# Shaping a minibinder for a PRC-barrel domain

The target is a PRC-barrel domain-containing protein, and the sequence here may represent a single domain of it. The site is an exposed strand and the loop that follows, together with a nearby helix.

Target sequence: MADNILDYSEMTGKDVFTRKGSYCGKLSNIELDLGKFTVRAVVVKAREGSYLAEKVGGEKSVVIPYHMVESTDDIVVIKDFKTQNVEEE

Starting binder, 88 residues: GLPGIKLAGPNGVPFYPGLKDSEKRRKEIYEKTKDLNKEFLERLEKAKSKDEKRKIIDDYFKDVIKKTGIKPSDLKSFKELMIKLVLQ

Folding the sequences together gives this model.
């Protein structure tokens, strides 16, 4: 692969969990900010029946602000949140 | 459009490694780049090949550096991530 060397470019498809270990879904996209020159958010497709799907009312894509992302190793870990902290797609 | 790329809003502030923030500097960068960013996204949407998109990205970052004085090393990781995401 002639791919980018940055870890963020290899995040698509990784499983997403909360800090407490609740499953959310898979990371489907990354949003960049022009003008800020940084990652704005990650997009997670909430799996039906998961913690995240219950919070947003279904199997939907959810925009998670980058400041809620805690780790990006083999899995993606996000902070625990209340529903008002996330945006639906 | 390009689903993974968003324009910063008027309240957005630039963030990149090594930036020691003054609010004045952050606003200056936003004002100097807002039109360039809009034009860049429009050109990327019209581009038909990976080679054309790569040249548009390279030219964009040269223009950003020229207009803002941001060090190339401070934008390197962001540029590389953008290239990966846009060109696969």
């Amino acid at each position: 692969m002639a791919d980018n060397i940055l870890d963020y470019s290899e995040m698509t498809g990784k499983d997403v969990f909360t800090r407490k270990g609740s499953y959310c879904g898979k990371l489907s996209n990354i949003e960049l900010d022009l003008g800020k020159f940084t990652v704005r958010a990650v997009v997670v497709k909430a799996r039906e029946g998961s913690y995240l799907a219950e919070k947003v009312g279904g199997e939907k894509s959810v925009v998670i602000p980058y400041h809620m992302v805690e780790s990006t190793d083999d899995i993606v870990v996000i902070k625990d949140f209340k529903t008002q902290n996330v945006e639906e797609e | 459009g390009l689903p993974g790329i968003k324009l910063a809003g008027p309240n957005g502030v630039p963030f990149y490694p090594g930036l020691k923030d003054s609010e004045k500097r952050r606003k200056e960068i936003y004002e100097k780049t807002k039109d360039l960013n809009k034009e860049f996204l429009e050109r990327l949407e019209k581009a038909k090949s990976k080679d054309e998109k790569r040249k548009i990205i390279d030219d964009y970052f040269k223009d950003v550096i020229k207009k803002t004085g941001i060090k190339p090393s401070d934008l390197k990781s962001f540029k590389e991530l953008m290239i990966k995401l846009v060109l696969q």

Binder residues 4 to 6 pair with the target's backbone at Leu32 and Leu34, while the binder's helices cover target Leu32, Leu34 and Phe37. All structures and binding changes here are a model's predictions, not observations. Mutations are always in the binder, and each variant is compared with its parent, the best design up to that point.

## Variant 1

With G4F + I29Q + N37Q + L85R, the binder is predicted to bind worse. The model cannot place it reliably, so the cause is uncertain. In the parent, Leu85 rests against target Ile30 and Leu32, a nonpolar patch that may suit a charged arginine poorly.

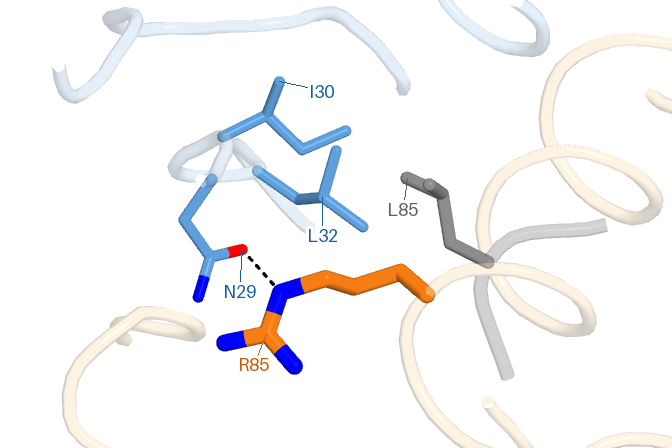
L85R beside target Asn29, Ile30 and Leu32, with the old side chain gray, the new one orange and target residues blue. The close-ups each come from a single predicted structure, whose polar contacts are dashed; the text follows the consensus of the predictions, so the two can differ.

## Variant 2

In silico, K6H + F15M + L41I looks neutral. Binder His6 preserves the strand pairing, hydrogen-bonds to target Glu31 and touches target Arg40. Met15 trades target Thr38 for Lys36, and binder Ile41 still meets target Leu34. The core interactions survive, which probably explains the tie. The parent is retained.

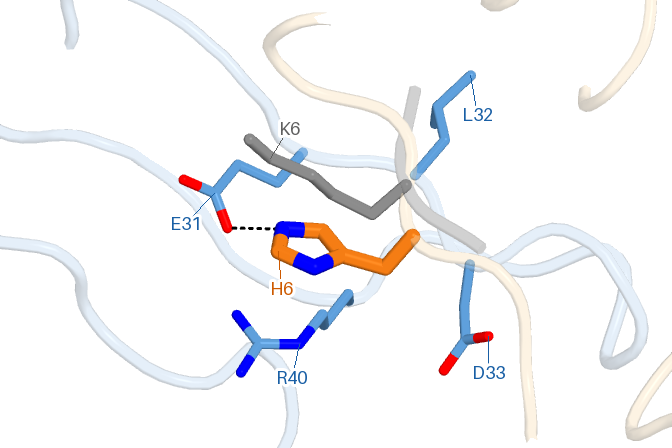
K6H with target Glu31, Leu32, Asp33 and Arg40.

## Variant 3

The predicted effect of L7K + P14V + I29F is reduced target engagement. No dependable complex emerges. Binder positions 14 and 29 only graze the target in the parent, whereas Leu7 lies against target Leu34, so putting a charge there is one plausible cause.

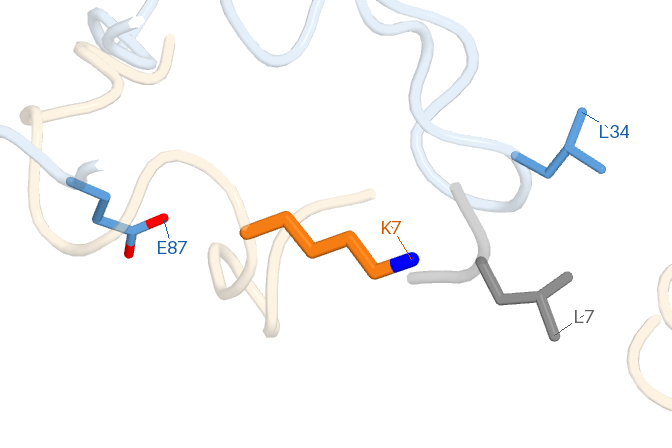
L7K, overlaid on the parent's pose, with target Leu34 and Glu87.

## Variant 4

Under G4R + K84Q + L85M, predicted affinity rises sharply. Binder Gly4 offered only a backbone hydrogen bond to target Leu32. Arginine keeps it, forms salt bridges with target Glu31 and Glu89, and lies along target Asn29 and Val43.

Binder Gln84 leaves target Ser9 and hydrogen-bonds to the backbone of target Leu6 and Tyr8. Flexible Met85 adds target Tyr8 to the Ile30 and Leu32 that leucine covered. Each could contribute, and all three pass into the new parent.

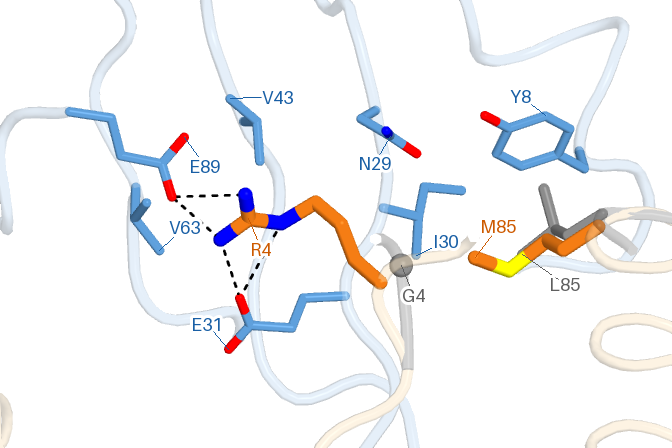
G4R and L85M with target Tyr8, Ile30, Glu31 and Glu89.

## Variant 5

If V13P + P14G + S77D + M82L is introduced, the binder is expected to bind better. Binder Pro13 gains a backbone hydrogen bond to target Lys36, a residue now also engaged by binder Ala8, Asn11 and Tyr16. Moving the rigid proline and adding a flexible glycine may help this loop settle.

Binder Asp77 hydrogen-bonds to target Asn4 and contacts Leu6, which serine only brushed. Binder Leu82 covers target Leu32 as methionine did. This variant becomes the parent.

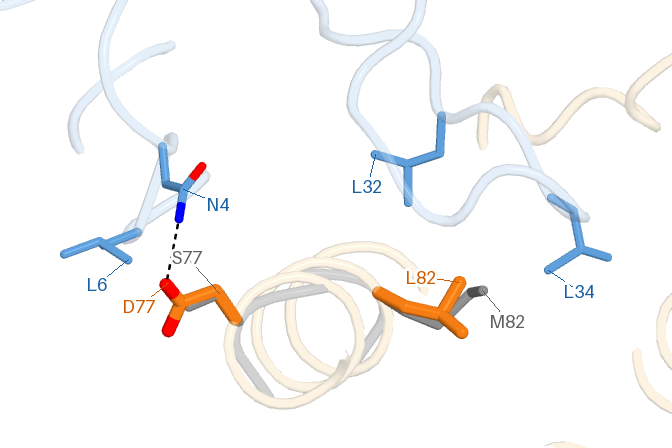
S77D and M82L with target Asn4, Leu6, Leu32 and Leu34.

## Variant 6

Modelled, P13A + F15K + I29K + I70M looks like a major downgrade. Binder Met70 still reaches target Phe37, but the pose shifts, and binder positions 8, 11, 13, 15 and 16 lose their hold on target Lys36. Removing the proline may loosen the loop, and Lys15 may repel that target lysine.

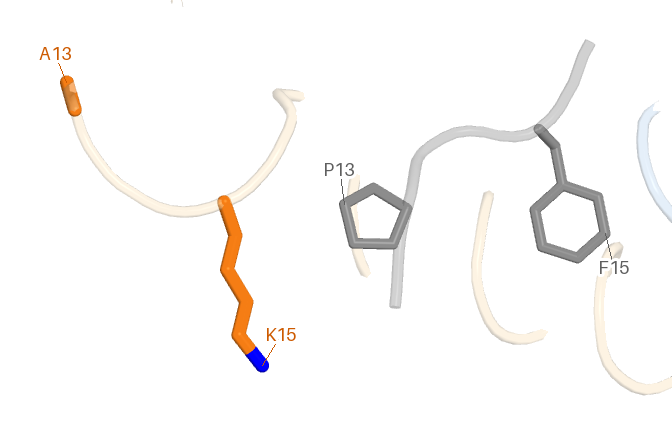
F15K and P13A, with the old binder overlaid on the new pose and no target residue near enough to draw.

## Variant 7

Computed engagement is greatly reduced by Y16Q + F78V + M85V. Binder Phe78 spans target Leu32, Leu34, Phe37 and Thr38, whereas valine reaches only Phe37. Val85 keeps just target Tyr8, and binder Gln16 lets go of target Lys36 and Phe37. The smaller side chains apparently leave the nonpolar surface poorly covered.

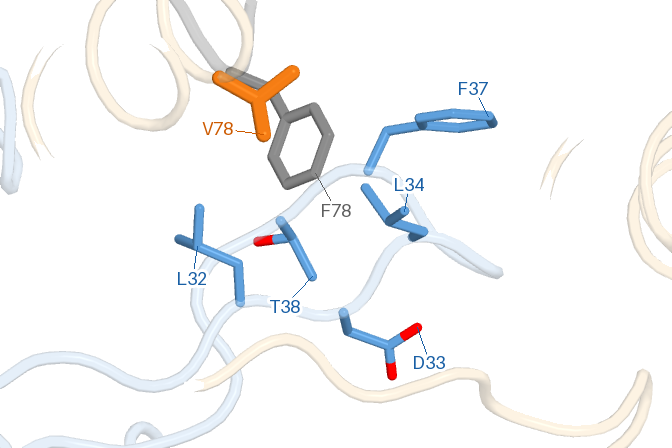
F78V with target Leu32, Leu34, Phe37 and Thr38.

## Variant 8

Under R4W + I5R + K6H + G14Y, modelled affinity falls steeply. The pose shifts, the salt bridges vanish, and the binder's strand unpairs from target Leu32 and Leu34. Histidine at 6 was tolerated in variant 2, so likelier causes include losing binder Arg4 and placing a charge at 5, which faced target Leu34.

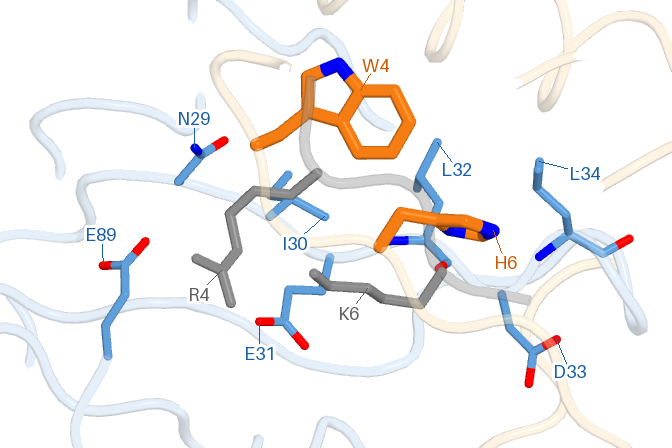
R4W and K6H with target Glu31, Leu32, Leu34 and Glu89.

## Variant 9

With I5V + G14L + M85L, the binder is predicted to bind much worse. Binder Val5 still touches target Leu34, but Leu85 misses target Ile30. Binder Leu14 leans on target Lys36, while the backbone hydrogen bonds from binder Pro13 and Tyr16 to that residue disappear. Glycine may permit a loop shape that leucine disfavors.

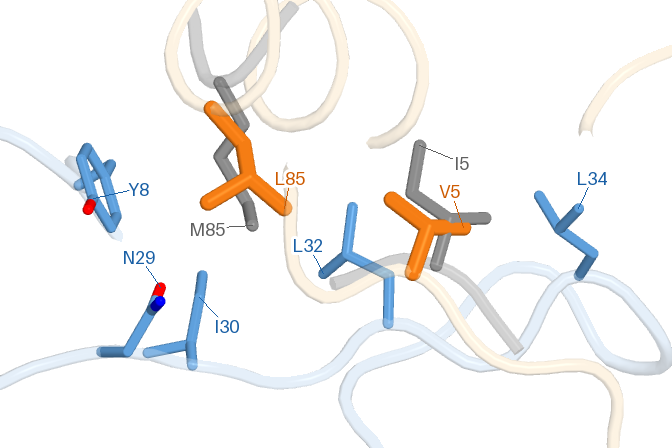
M85L and I5V with target Tyr8, Ile30, Leu32 and Leu34.

## Variant 10

In silico, L7F + A8L + L81K + M85F looks like a severe setback. Without a trustworthy pose, only the parent offers clues. There, binder Ala8 sits close against target Gly35 and Lys36, perhaps leaving little room for leucine. Binder Leu81 lies among target Ile5, Tyr8 and Leu32, where a charge could be costly to bury.

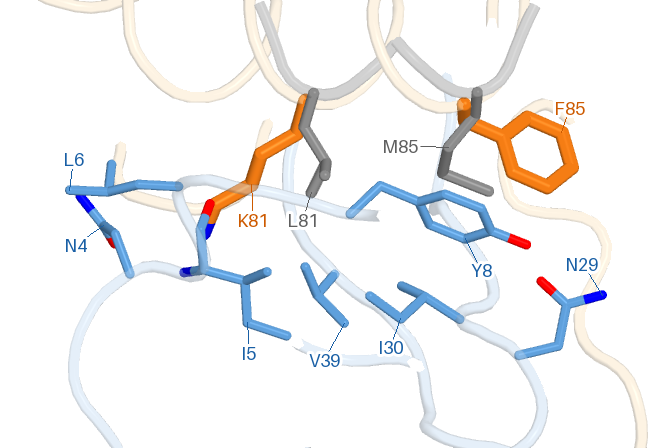
M85F and L81K, overlaid on the parent's pose, with target Ile5, Tyr8 and Ile30.

## Variant 11

The predicted effect of R4A + D77S + Q84K is much weaker engagement. Binder Ala4 keeps its backbone bond to target Leu32 but cannot form salt bridges, and Ser77 releases target Asn4 and Leu6. Binder Lys84 exchanges glutamine's hydrogen bonds for a salt bridge with target Asp7, which apparently cannot offset the losses.

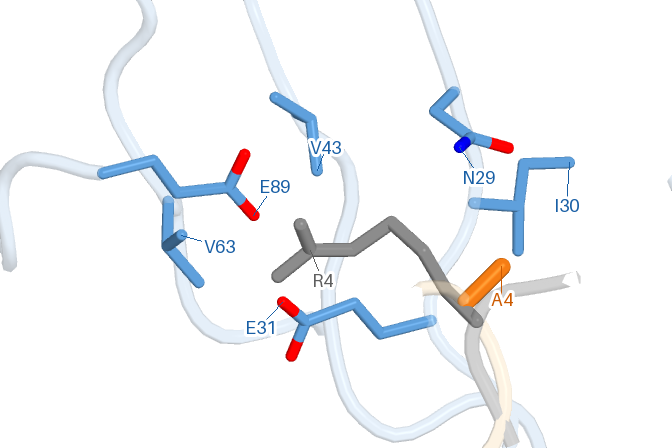
R4A with target Asn29, Glu31, Val43 and Glu89.

## Variant 12

Under K6L + L81I + M85I, computed affinity drops markedly. Binder Leu6 keeps the strand pairing, though it brings no positive charge to target Glu31. Binder Ile81 loses target Tyr8 and Leu32, and Ile85 loses target Ile30. Isoleucine is nonpolar too, but branches next to the backbone, so shape and reach probably matter here.

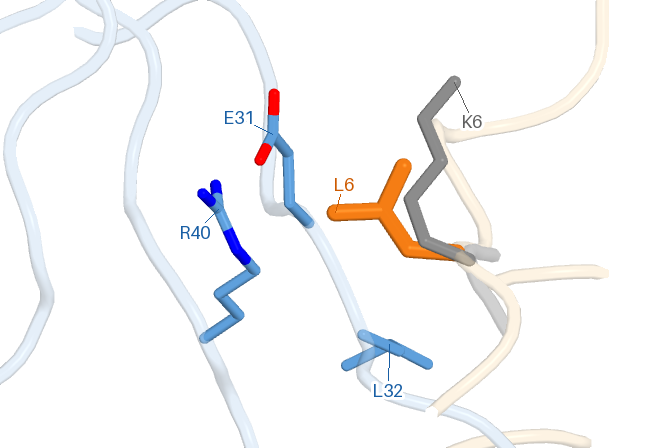
K6L with target Glu31, Leu32 and Arg40.

## Variant 13

If R4I + L7R + L81F is introduced, binding is expected to be far weaker. The binder docks differently, with Ile4 near target Val63 and Pro65, and Phe81 against target Ile30, Val39, Tyr66 and Thr72. Position 4 forfeits its salt bridges, and binder Arg7 approaches target Arg40, where like charges may repel.

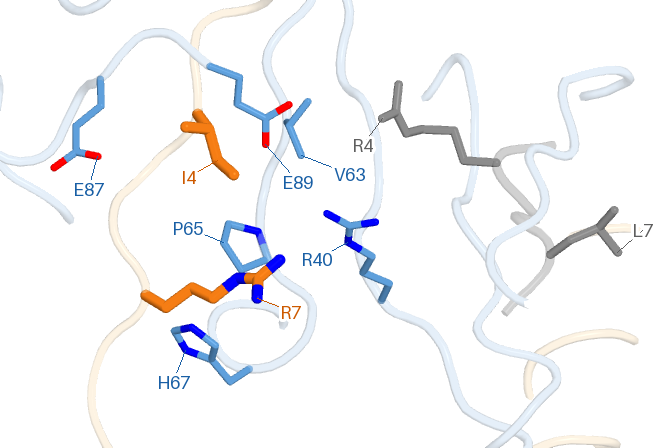
R4I and L7R near target Arg40, Val63 and Glu89, with the old binder overlaid on the new pose.

## Variant 14

Modelled, R4N + G14Y + F78W looks like a substantial downgrade. Binder Trp78 covers the same target residues as phenylalanine. Asn4, short and neutral, touches target Glu31 but makes no salt bridge. With Tyr14 in the binder's loop, Tyr16 again loses its bond to target Lys36. Either loss could contribute.

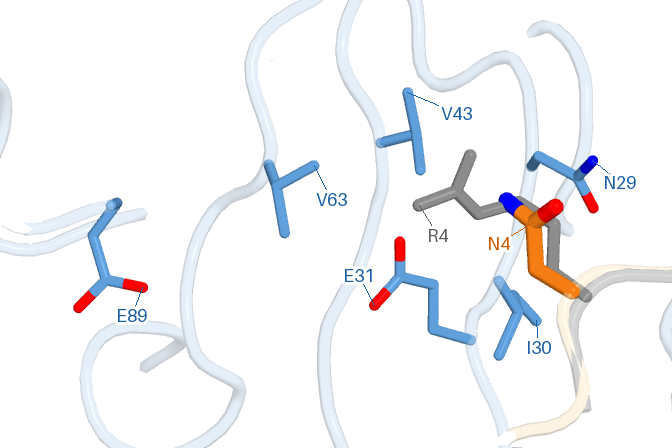
R4N with target Asn29, Glu31, Val43 and Glu89.

## Variant 15

Predicted engagement is sharply reduced by I5S + F15W + M85P. In a different pose, binder Ser5 has left target Leu34, Trp15 lies on target Val39 and Thr72, and Pro85 meets target Glu10 and Met11. Serine offers little nonpolar surface and proline tends to break helices, so either may undermine the original fit.

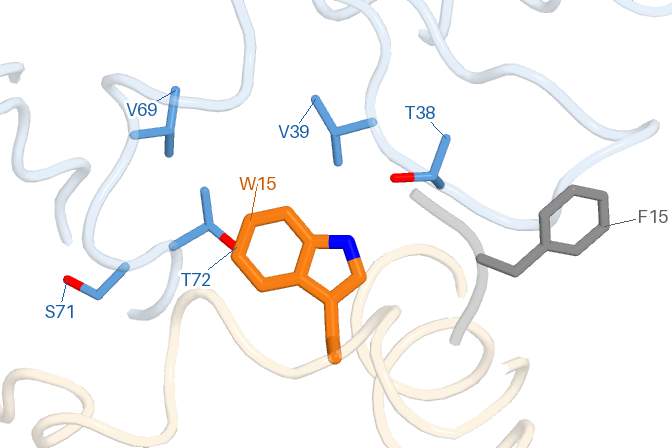
F15W near target Thr38, Val39 and Thr72, with the old binder overlaid on the new pose.

## Variant 16

Under R4P + D77S + M85K, expected affinity declines steeply. Binder Pro4, lacking both a charge and a backbone NH, disengages, as does Ser77. Binder Lys85 still lies on target Tyr8 and Leu32 and hydrogen-bonds to target Asn29 and the Ile30 backbone, but this seems insufficient compensation.

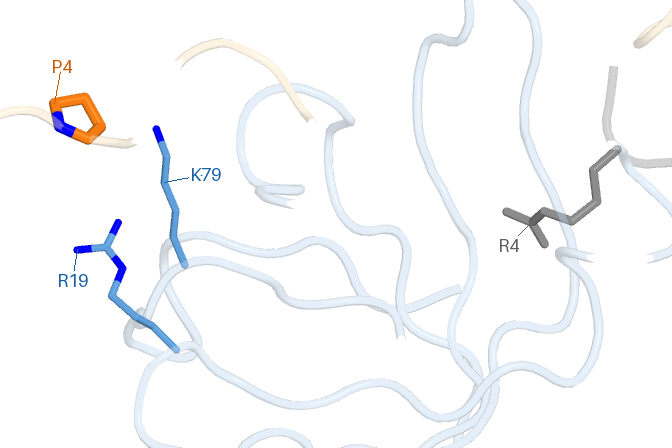
R4P with target Arg19 and Lys79, the old binder overlaid on the new pose.

## Variant 17

With F15V + F40M + F78K + M85N, the binder is predicted to bind far worse. The model finds no convincing placement. The mutations remove aromatic rings from beside target Lys36, Leu34 and Phe37, and turn nonpolar binder positions 78 and 85 polar, which plausibly dismantles the hydrophobic center of the interface.

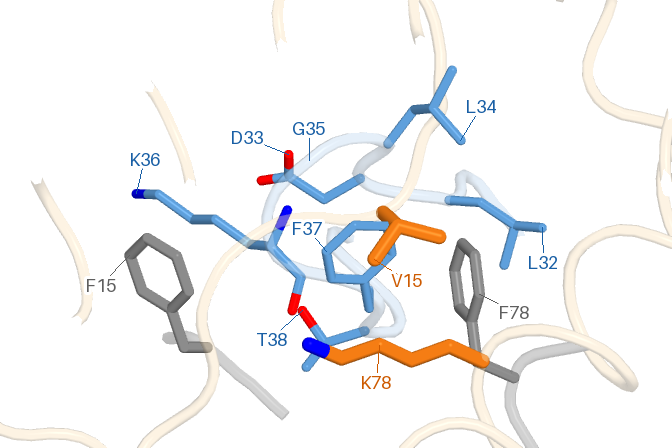
F78K and F15V, overlaid on the parent's pose, with target Leu32, Leu34, Lys36 and Phe37.

## Variant 18

In silico, G14R + L41M + M85F looks like a downgrade. The binder adopts another pose, in which Arg14 makes a backbone hydrogen bond to target Tyr66 and Met41 reaches target Leu6, Tyr8, Leu32 and Leu34. Binder Phe85 nestles among target Leu27, Ile30, Val39 and their neighbors. These contacts look reasonable and do not explain the decline.

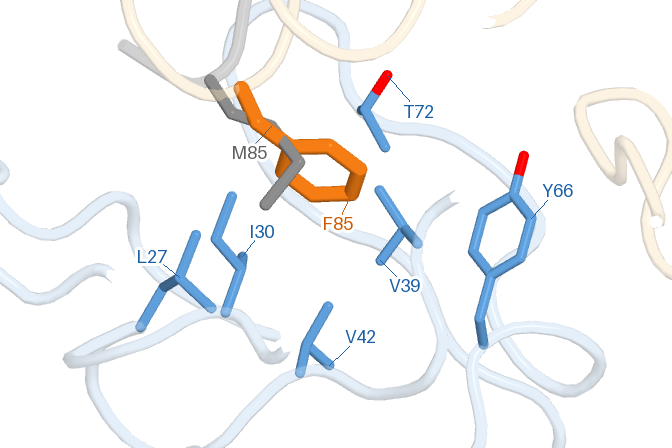
M85F near target Leu27, Ile30, Val39 and Tyr66, with the old binder overlaid on the new pose.

## What the target asks of a binder

The best design is variant 5, carrying G4R + V13P + P14G + S77D + M82L + K84Q + L85M. It is predicted to bind far better than the starting design, with a confidently modelled interface.

Final sequence: GLPRIKLAGPNGPGFYPGLKDSEKRRKEIYEKTKDLNKEFLERLEKAKSKDEKRKIIDDYFKDVIKKTGIKPSDLKDFKELLIQMVLQ

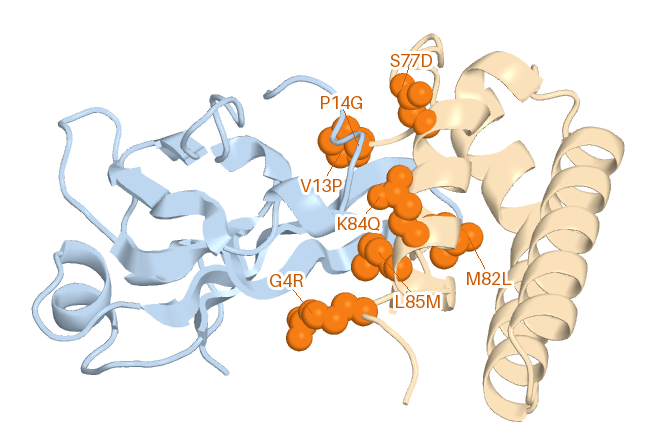
The final complex, with the target pale blue, the binder pale orange and side chains that differ from the start as orange spheres.

Because mutations always came in groups, individual preferences are inferences. The predictions favor a binder strand paired with target Leu32 and Leu34, with arginine at position 4 reaching target Glu31 and Glu89, isoleucine at 5, and lysine or histidine at 6. In the following loop, they favor small Ala8, the Pro13 and Gly14 pair, and aromatic Tyr16, holding the backbone against target Lys36.

On the helices, they favor nonpolar cover. Binder Phe40, Leu41 and Phe78 surround target Leu34, with Phe78 extending to target Phe37, while binder Leu81 and Met85 lie over target Tyr8 and Leu32. At the rim, binder Asp77 and Gln84 supply hydrogen bonds near the target's N-terminus.

The predictions weigh against removing the charge at binder position 4, adding bulk at 14, shrinking 78, putting isoleucine at 81 or valine or isoleucine at 85, and placing charges against the target's hydrophobic patch.